Target, a HutD family protein from Betaproteobacteria: MPDLILADAIPPQPWRNGGGATRELLAWPPGADWRLRISLADIDRDGPFSAFPGVQRHFAVLEGAGVQLQLADQTLALTPASRPLGFDGALAPDCRLINGPTRDLNLMLRGLGEGDAGGMWRAEDGAANAPAGAWRAFFCGGAVRLEFPQGGLSWSLAPRSLLCGLPAGIYRLQPLDAAPAFWLAAPHGPAPAC

Starting binder, a nanobody numbered sequentially along its chain: QVQLQESGGGLVQAGGSLKLSCTASGLTFSDYTMGWFRQIARKKREFVASILPGDGLTNYLDSVKGRFIISRDDAKNTLYLQMNSLKPEDTAVYYCAADERLSLYRTAREYDYWGQGTQVTVSS

Co-folded model of the target and the binder:
């Protein structure tokens, strides 16, 4: 059975620089040697991203006007309408808020071998295949109904829910508000709860 | 079916120039991050350059920065690599690659589709 994690039930951990806070939704395996980490961050002021050497990072804006990331001598704007951005965690771009605070979803993977799959994708309204992979999850920024007709399963998900350990197949997504939703995948993750 | 086809490789003297092209079919080209990789025999594919969809943000391997120019023509579904001031160490098979995501990754693992490659040989 898929496990449900409610972000609002997790206390935020303020950043040392005072510019935001992070909720760690999942770290697997538990402890410092995790290979899969999912977090929700509030960015309240301009400042650099933390560096995560050896980590493959995926980043999406859920709420707010967006961010401008400084990437060497170039910039990239990301908004809630943008697709998730994949980048090497060592990059650690500087971040400027476009107009006010943002709330952002992060997927971090490490220890990936050749042929391993993982990443973050926007989830589309209506019927669509979940991403392939050994472990997958669904995150919604707003309230959503998620259905897995093949398995006779459905979920009414509150805003900022992470549903973990979902089977492969075709899902139907019915958003109840305008906030974005995402599929997450990794080559390994926690076994489903009994 | 997605198909990527490289062209423009060949033999050139050191200091010379070549322009590679990659035509794409079976995908919405304007949505893809496009990249060039190169491979010397028995080594892993090395990232050369990439260009994002939309804004066209570019990324280069340090050793080619300032000498190589990646560009795209979305109307022609074509990716380019202008290679200037070529050195013998640039000798490799060059591959066109496409990633469905917005990606700043420099690893081949992240790219979904690949061309067959075109040989570039730079004589000393």
């Amino acid at each position: 059975m898929p496990d449900l994690i409610l972000a609002d039930a997790i206390p935020p951990q303020p950043w040392r620089n005072g510019g935001g806070a992070t909720r760690e939704l999942l770290a697997w395996p538990p402890g410092a040697d995790w290979r899969l980490r999912i977090s929700l961050a509030d960015i309240d002021r301009d400042g650099p991203f933390s560096a995560f050497p050896g980590v493959q990072r995926h980043f999406a804006v859920l709420e707010g006007a967006g961010v401008q990331l400084q990437l060497a001598d170039q910039t990239l704007a990301l908004t809630p309408a943008s697709r998730p951005l994949g980048f090497d965690g060592a990059l650690a771009p500087d971040c400027r808020l476009i107009n006010g605070p943002t709330r952002d979803l992060n997927l971090m993977l490490r220890g990936l071998g050749e042929g391993d799959a993982g990443g973050m994708w926007r989830a589309e309204d209506g019927a669509a295949n979940a991403p392939a992979g050994a472990w997958r999850a669904f995150f919604c920024g707003g309230a959503v109904r998620l259905e897995f007709p093949q398995g006779g399963l459905s979920w009414s998900l509150a805003p900022r829910s992470l549903l973990c350990g979902l089977p492969a197949g075709i899902y139907r997504l019915q958003p109840l508000d305008a906030a974005p939703a995402f599929w997450l995948a990794a080559p390994h993750g926690p076994a489903p709860a009994c | 079916q997605v198909q990527l086809q490289e062209s423009g490789g060949g033999l050139v003297q050191a200091g010379g120039s070549l322009k590679l092209s990659c035509t794409a079919s079976g995908l919405t080209f304007s949505d893809y991050t496009m990249g060039w990789f190169r491979q010397i025999a028995r080594k892993k594919r090395e990232f050369v350059a990439s260009i994002l969809p939309g804004d066209g943000l570019t990324n280069y391997l340090d050793s080619v920065k300032g000498r190589f120019i990646i560009s795209r023509d979305d109307a022609k579904n074509t990716l380019y690599l202008q290679m200037n001031s070529l050195k013998p160490e640039d000798t490799a098979v060059y591959y066109c690659a496409a990633d469905e995501r917005l990606s700043l990754y420099r690893t081949a693992r992240e790219y979904d589709y690949w061309g067959q490659g075109t040989q570039v040989t730079v004589s000393s």

The site centers on a target strand carrying Leu85, Gly86 and Phe87. The binder's CDR3 pairs with it backbone to backbone and reaches target Gln56, His58 and Trp121, while CDR2 meets target Leu71, Gln74 and Leu76. Every structure and outcome here is computed, and none is measured.

## Variant 1

Problem: Binder Leu102 packs against target Arg83 and Leu85, and binder Arg109 against target Leu112. What does Leu102Gln/Arg109Tyr do?

Solution: Predicted affinity falls sharply, and the model finds no reliable placement for the binder. Polar glutamine may suit the leucine surface poorly, but either change could be responsible.

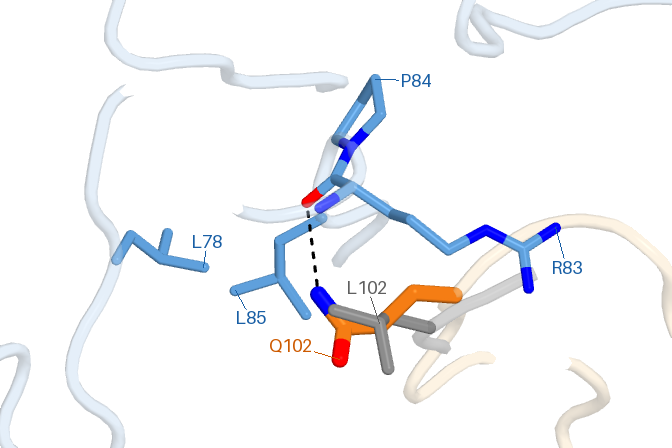
Leu102Gln near target Arg83 and Leu85, with the old side chain gray, the new one orange and target residues blue. Each close-up shows one of several predicted models, with close polar atoms joined by dashes; the description keeps to bonds found in a majority of the models.

## Variant 2

Problem: Binder Leu102 also shares a backbone hydrogen bond with target Gly86. How does Leu102Tyr fare?

Solution: The modelled interaction gets stronger, making this the best design so far. Tyrosine keeps leucine's contacts and adds target Leu76, probably because its ring covers more nonpolar surface.

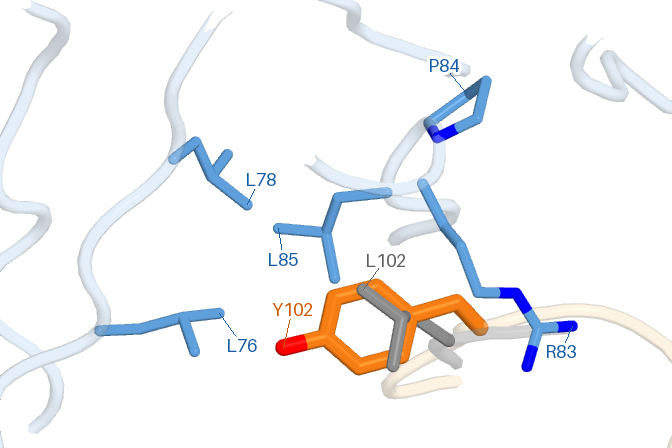
Leu102Tyr with target Leu76, Arg83 and Leu85.

## Variant 3

Problem: In CDR2, binder Thr58 hydrogen-bonds through its backbone to target Gln74. Does Thr58Arg matter?

Solution: Predicted affinity holds steady, and threonine stays. Arginine keeps the backbone bond and adds no contact.

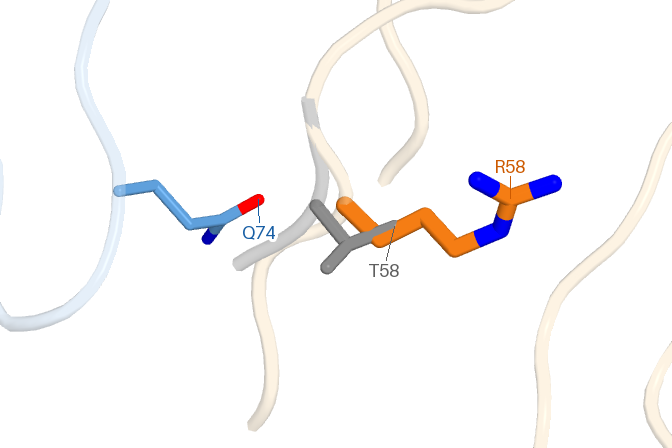
Thr58Arg beside target Gln74.

## Variant 4

Problem: Binder Tyr105 rests on target Gln56, His58, Gly86 and Phe87, hydrogen-bonding to His58 and the backbones of Arg57 and Phe87. What follows from Tyr105Leu?

Solution: Predicted affinity rises, and the change is kept. Leucine retains the packing except on His58 and loses the hydrogen bonds. Perhaps those bonds barely repaid the cost of stripping water from polar groups.

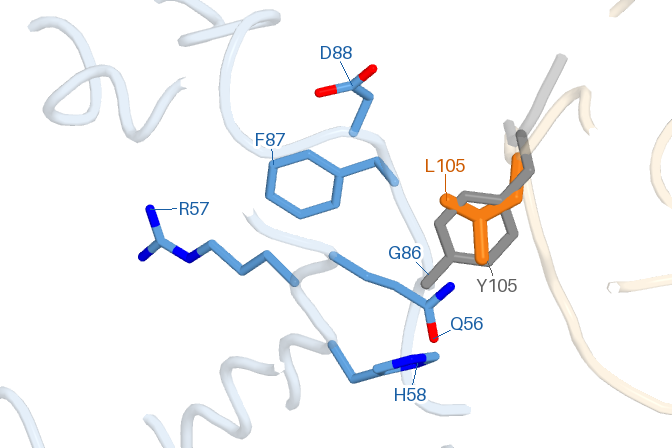
Tyr105Leu among target Gln56, His58, Gly86 and Phe87.

## Variant 5

Problem: Binder Thr58 still offers its backbone to target Gln74. What about Thr58Leu?

Solution: This change is expected to hurt and is dropped. The backbone bond survives, while binder Arg109 replaces Glu110 in bonding to target Gln56. The contacts give no clear explanation.

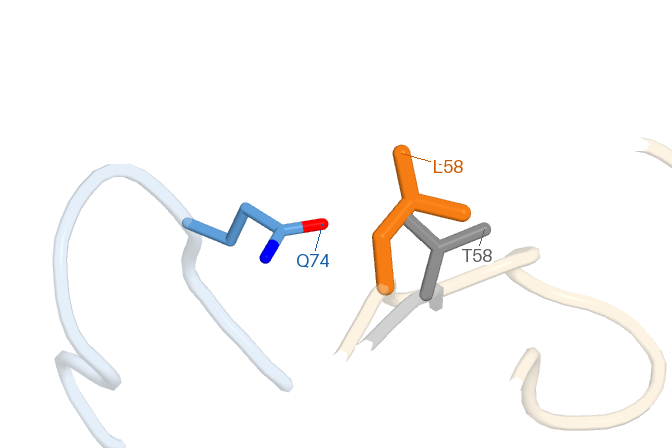
Thr58Leu beside target Gln74.

## Variant 6

Problem: Binder Asp55 grazes target Leu76, while binder Arg101 lies against target Trp121 and hydrogen-bonds to the Gly118 backbone. What does Asp55Phe/Arg101Ile do?

Solution: The pair is predicted to weaken binding greatly. Phe55 finds no lasting contact. Ile101 packs on target His58 and Trp121, but its side chain cannot hydrogen-bond. That loss may matter, though neither change is tested alone.

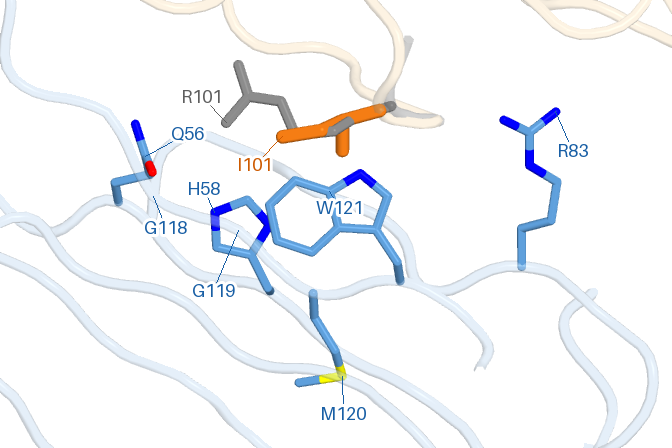
Arg101Ile near target His58, Gly118 and Trp121.

## Variant 7

Problem: Binder Ser103, within the paired stretch of CDR3, only brushes target Gly86. What happens with Ser103Ala?

Solution: Predicted affinity drops steeply, with no dependable binding position, so serine stays. Its faint contact does not account for so large an effect.

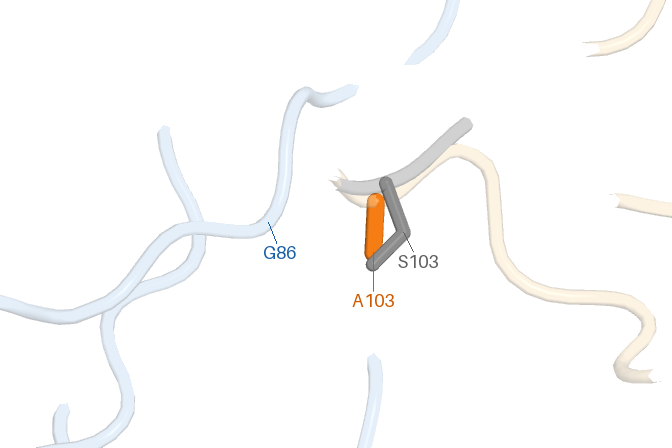
Ser103Ala beside target Gly86.

## Variant 8

Problem: Binder Leu57 lies on target Gln74 and Leu76. How does Leu57Gln fare?

Solution: The modelled interaction gets much weaker. Glutamine still touches Leu76 and hydrogen-bonds to the target Thr75 backbone, but leaves Gln74, and binder Leu104 loses target Phe87. The new bond probably cannot replace nonpolar packing.

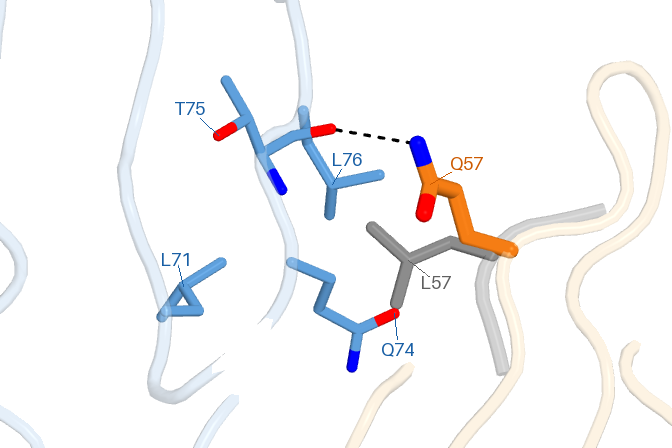
Leu57Gln with target Gln74, Thr75 and Leu76.

## Variant 9

Problem: Binder Leu52 also packs against target Leu76. What does Leu52His do?

Solution: Predicted affinity decreases greatly. Histidine holds no steady contact, and binder Glu110 loses its bond to target Gln56. A flat, polar ring likely fits Leu76 less well than leucine does.

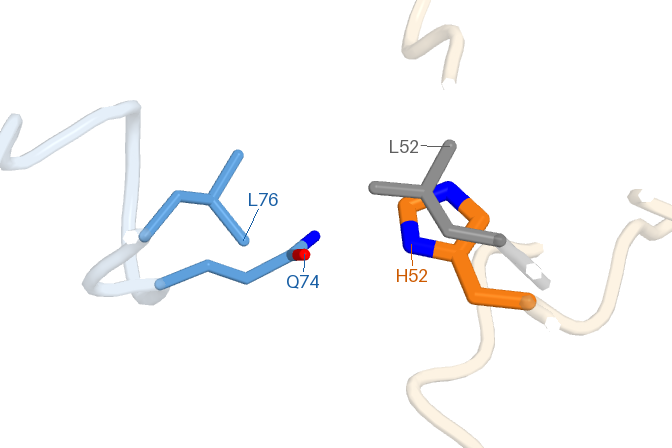
Leu52His near target Gln74 and Leu76.

## Variant 10

Problem: Binder Thr58 bonds to target Gln74, and binder Ser103 skims target Gly86. What follows from Thr58Asn/Ser103Leu?

Solution: The pair is expected to hurt and is discarded. Both contacts persist, but binder Leu104 loses target Phe87. Salt bridges appear from binder Asp31 to target Arg83 and binder Lys44 to target Glu114, apparently without compensating. Either change could be the cause.

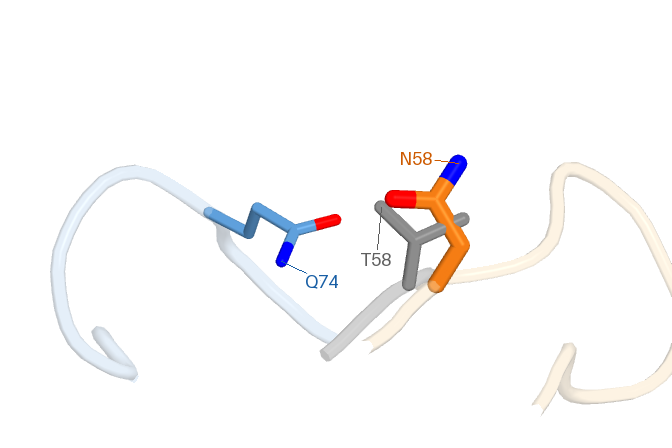
Thr58Asn beside target Gln74.

## Variant 11

Problem: Binder Asp55 lightly touches target Leu76, and binder Leu105 sits on target Gln56, Gly86 and Phe87. What does Asp55Val/Leu105Phe do?

Solution: Predicted affinity increases, and both changes enter the best design so far. Phe105 regains target His58 without tyrosine's hydroxyl, while Val55 still only grazes Leu76. Binder Ser103 settles against target Gly86, and binder Tyr102 leaves Leu76. Fuller packing at 105 is a plausible reason, but removing the charge at 55 may also contribute.

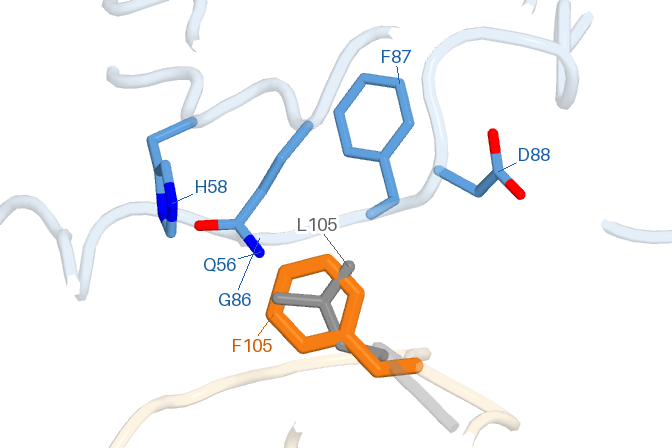
Leu105Phe among target Gln56, His58, Gly86 and Phe87.

## Variant 12

Problem: Binder Leu57 covers target Gln74 and Leu76, and binder Phe105 contacts target Gln56, His58, Gly86 and Phe87. How does Leu57Met/Phe105Trp fare?

Solution: Predicted affinity falls, so neither change is kept. Methionine adds target Leu71, while tryptophan loses Gln56. The larger ring may fit poorly, though the two effects cannot be separated.

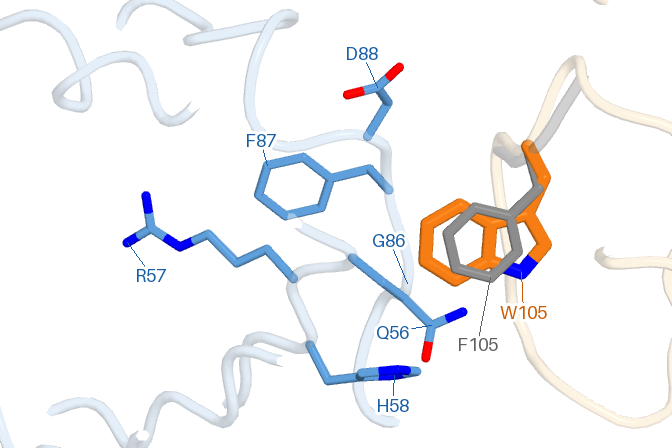
Phe105Trp among target Gln56, His58, Gly86 and Phe87.

## Variant 13

Problem: Binder Leu52 meets target Leu76, and binder Arg101 meets target Gly118 and Trp121. What does Leu52Ile/Arg101Ile do?

Solution: The modelled interaction gets far weaker. The isoleucines keep Leu76 and Trp121, but the Gly118 bond disappears. Binder Leu57, Lys65 and Glu100 also lose contacts with target Leu76, Asp73 and Arg83, respectively. Both variants containing Arg101Ile fare poorly, which implicates it without isolating it.

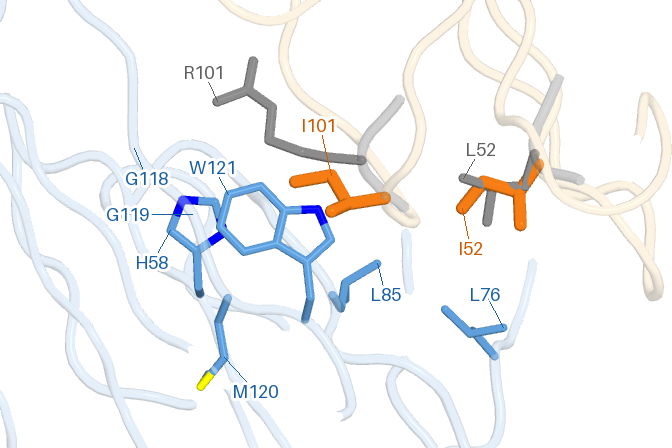
Leu52Ile/Arg101Ile with target Leu76, Gly118 and Trp121.

## Variant 14

Problem: With Val55 and Phe105 in place, binder Ser103 packs against target Gly86. What does Ser103Ala do here?

Solution: Predicted affinity is essentially unchanged, and serine stays. Alanine keeps the Gly86 contact, though binder Tyr102 loses target Pro84. The contrast with variant 7 suggests that the effect depends on the surrounding residues, or that the earlier prediction was unreliable.

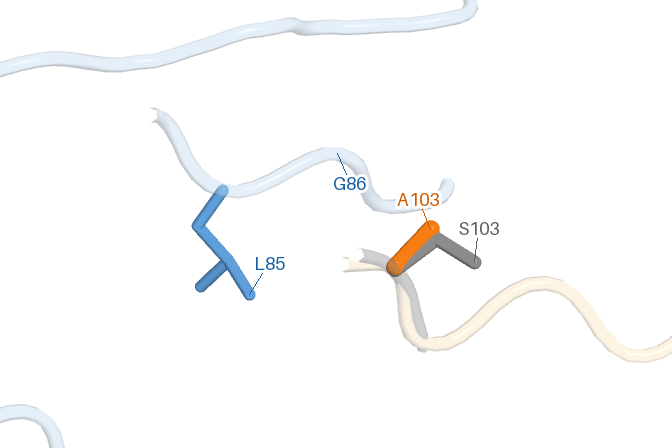
Ser103Ala with target Leu85 and Gly86.

## Variant 15

Problem: In CDR1, binder Asp31 hydrogen-bonds through its backbone to target Arg83. Does Asp31Glu matter?

Solution: The modelled interaction stays about the same, and aspartate remains. Glutamate preserves the charge and the backbone bond, so the extra length probably matters little.

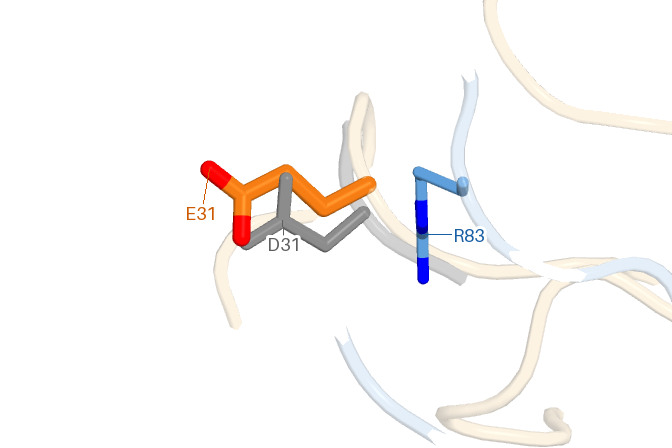
Asp31Glu beside target Arg83.

## Variant 16

Problem: Binder Ser103 sits against target Gly86. What follows from Ser103Lys?

Solution: This is predicted to weaken binding severely. Lysine merely brushes target Leu85 and Gly86, and binder Glu100 loses its backbone bond to target Arg83. A long, charged side chain may disturb the seating of CDR3.

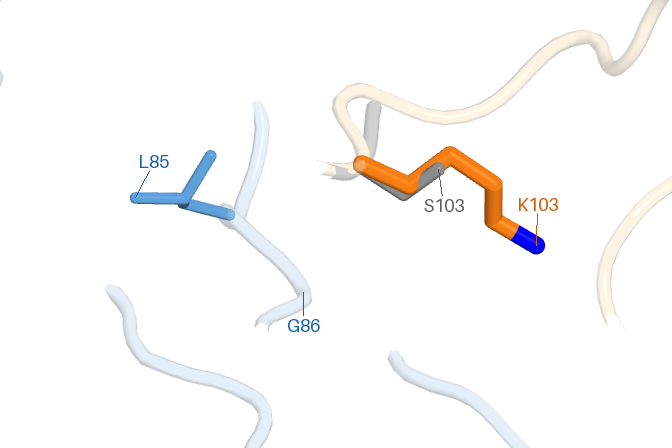
Ser103Lys with target Leu85 and Gly86.

## Variant 17

Problem: Binder Tyr102 spans target Arg83, Pro84 and Leu85, and pairs with the Gly86 backbone. How does Tyr102Val fare?

Solution: Predicted affinity is about level, and tyrosine stays. Valine keeps only Arg83 and the backbone bond. Its preference for a strand shape may offset the lost packing, so a ring does not appear essential here.

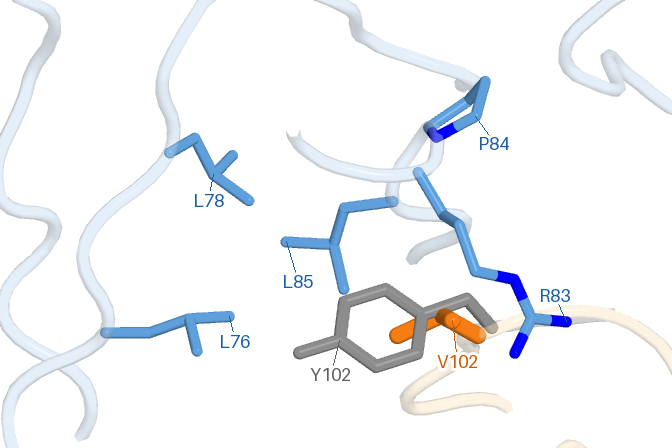
Tyr102Val with target Arg83, Pro84 and Leu85.

## What the target favors

The best design overall is variant 11, which differs from the start by Asp55Val/Leu102Tyr/Tyr105Phe. It has a confidently modelled interface and is predicted to bind much more strongly than the start.

Final sequence: QVQLQESGGGLVQAGGSLKLSCTASGLTFSDYTMGWFRQIARKKREFVASILPGVGLTNYLDSVKGRFIISRDDAKNTLYLQMNSLKPEDTAVYYCAADERYSLFRTAREYDYWGQGTQVTVSS

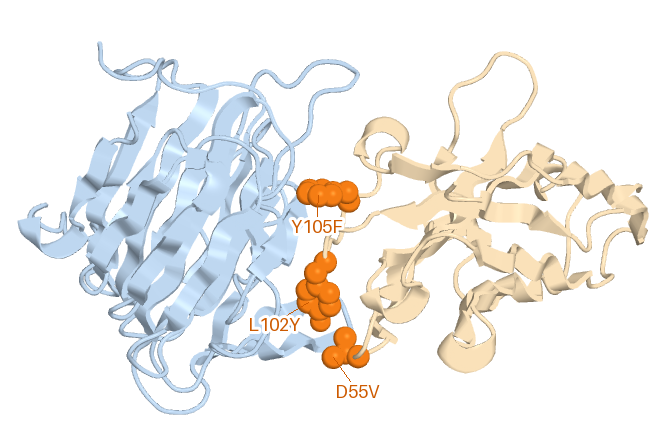
The final complex, with the target pale blue, the binder pale orange and the changed side chains as orange spheres.

The predictions favor a CDR3 whose residues 102 and 104 pair with the target Gly86 backbone. Binder Leu104, never varied, packs on target Leu71, Leu85 and Phe87. Position 102 accepts tyrosine or valine, and 103 does best with a small side chain, most consistently serine. At 105, leucine is preferred to tyrosine, and phenylalanine serves well alongside Val55. Binder Arg101 seems worth keeping for its contacts with target Gly118 and Trp121.

In CDR2, the predictions favor leucines at 52 and 57 against target Leu76. Binder positions 31 and 58 bond through their backbones and tolerate some changes, though leucine at 58 is expected to hurt. The main things to avoid are polar replacements at 52 and 57, lysine at 103 and, less certainly, isoleucine at 101 or tryptophan at 105.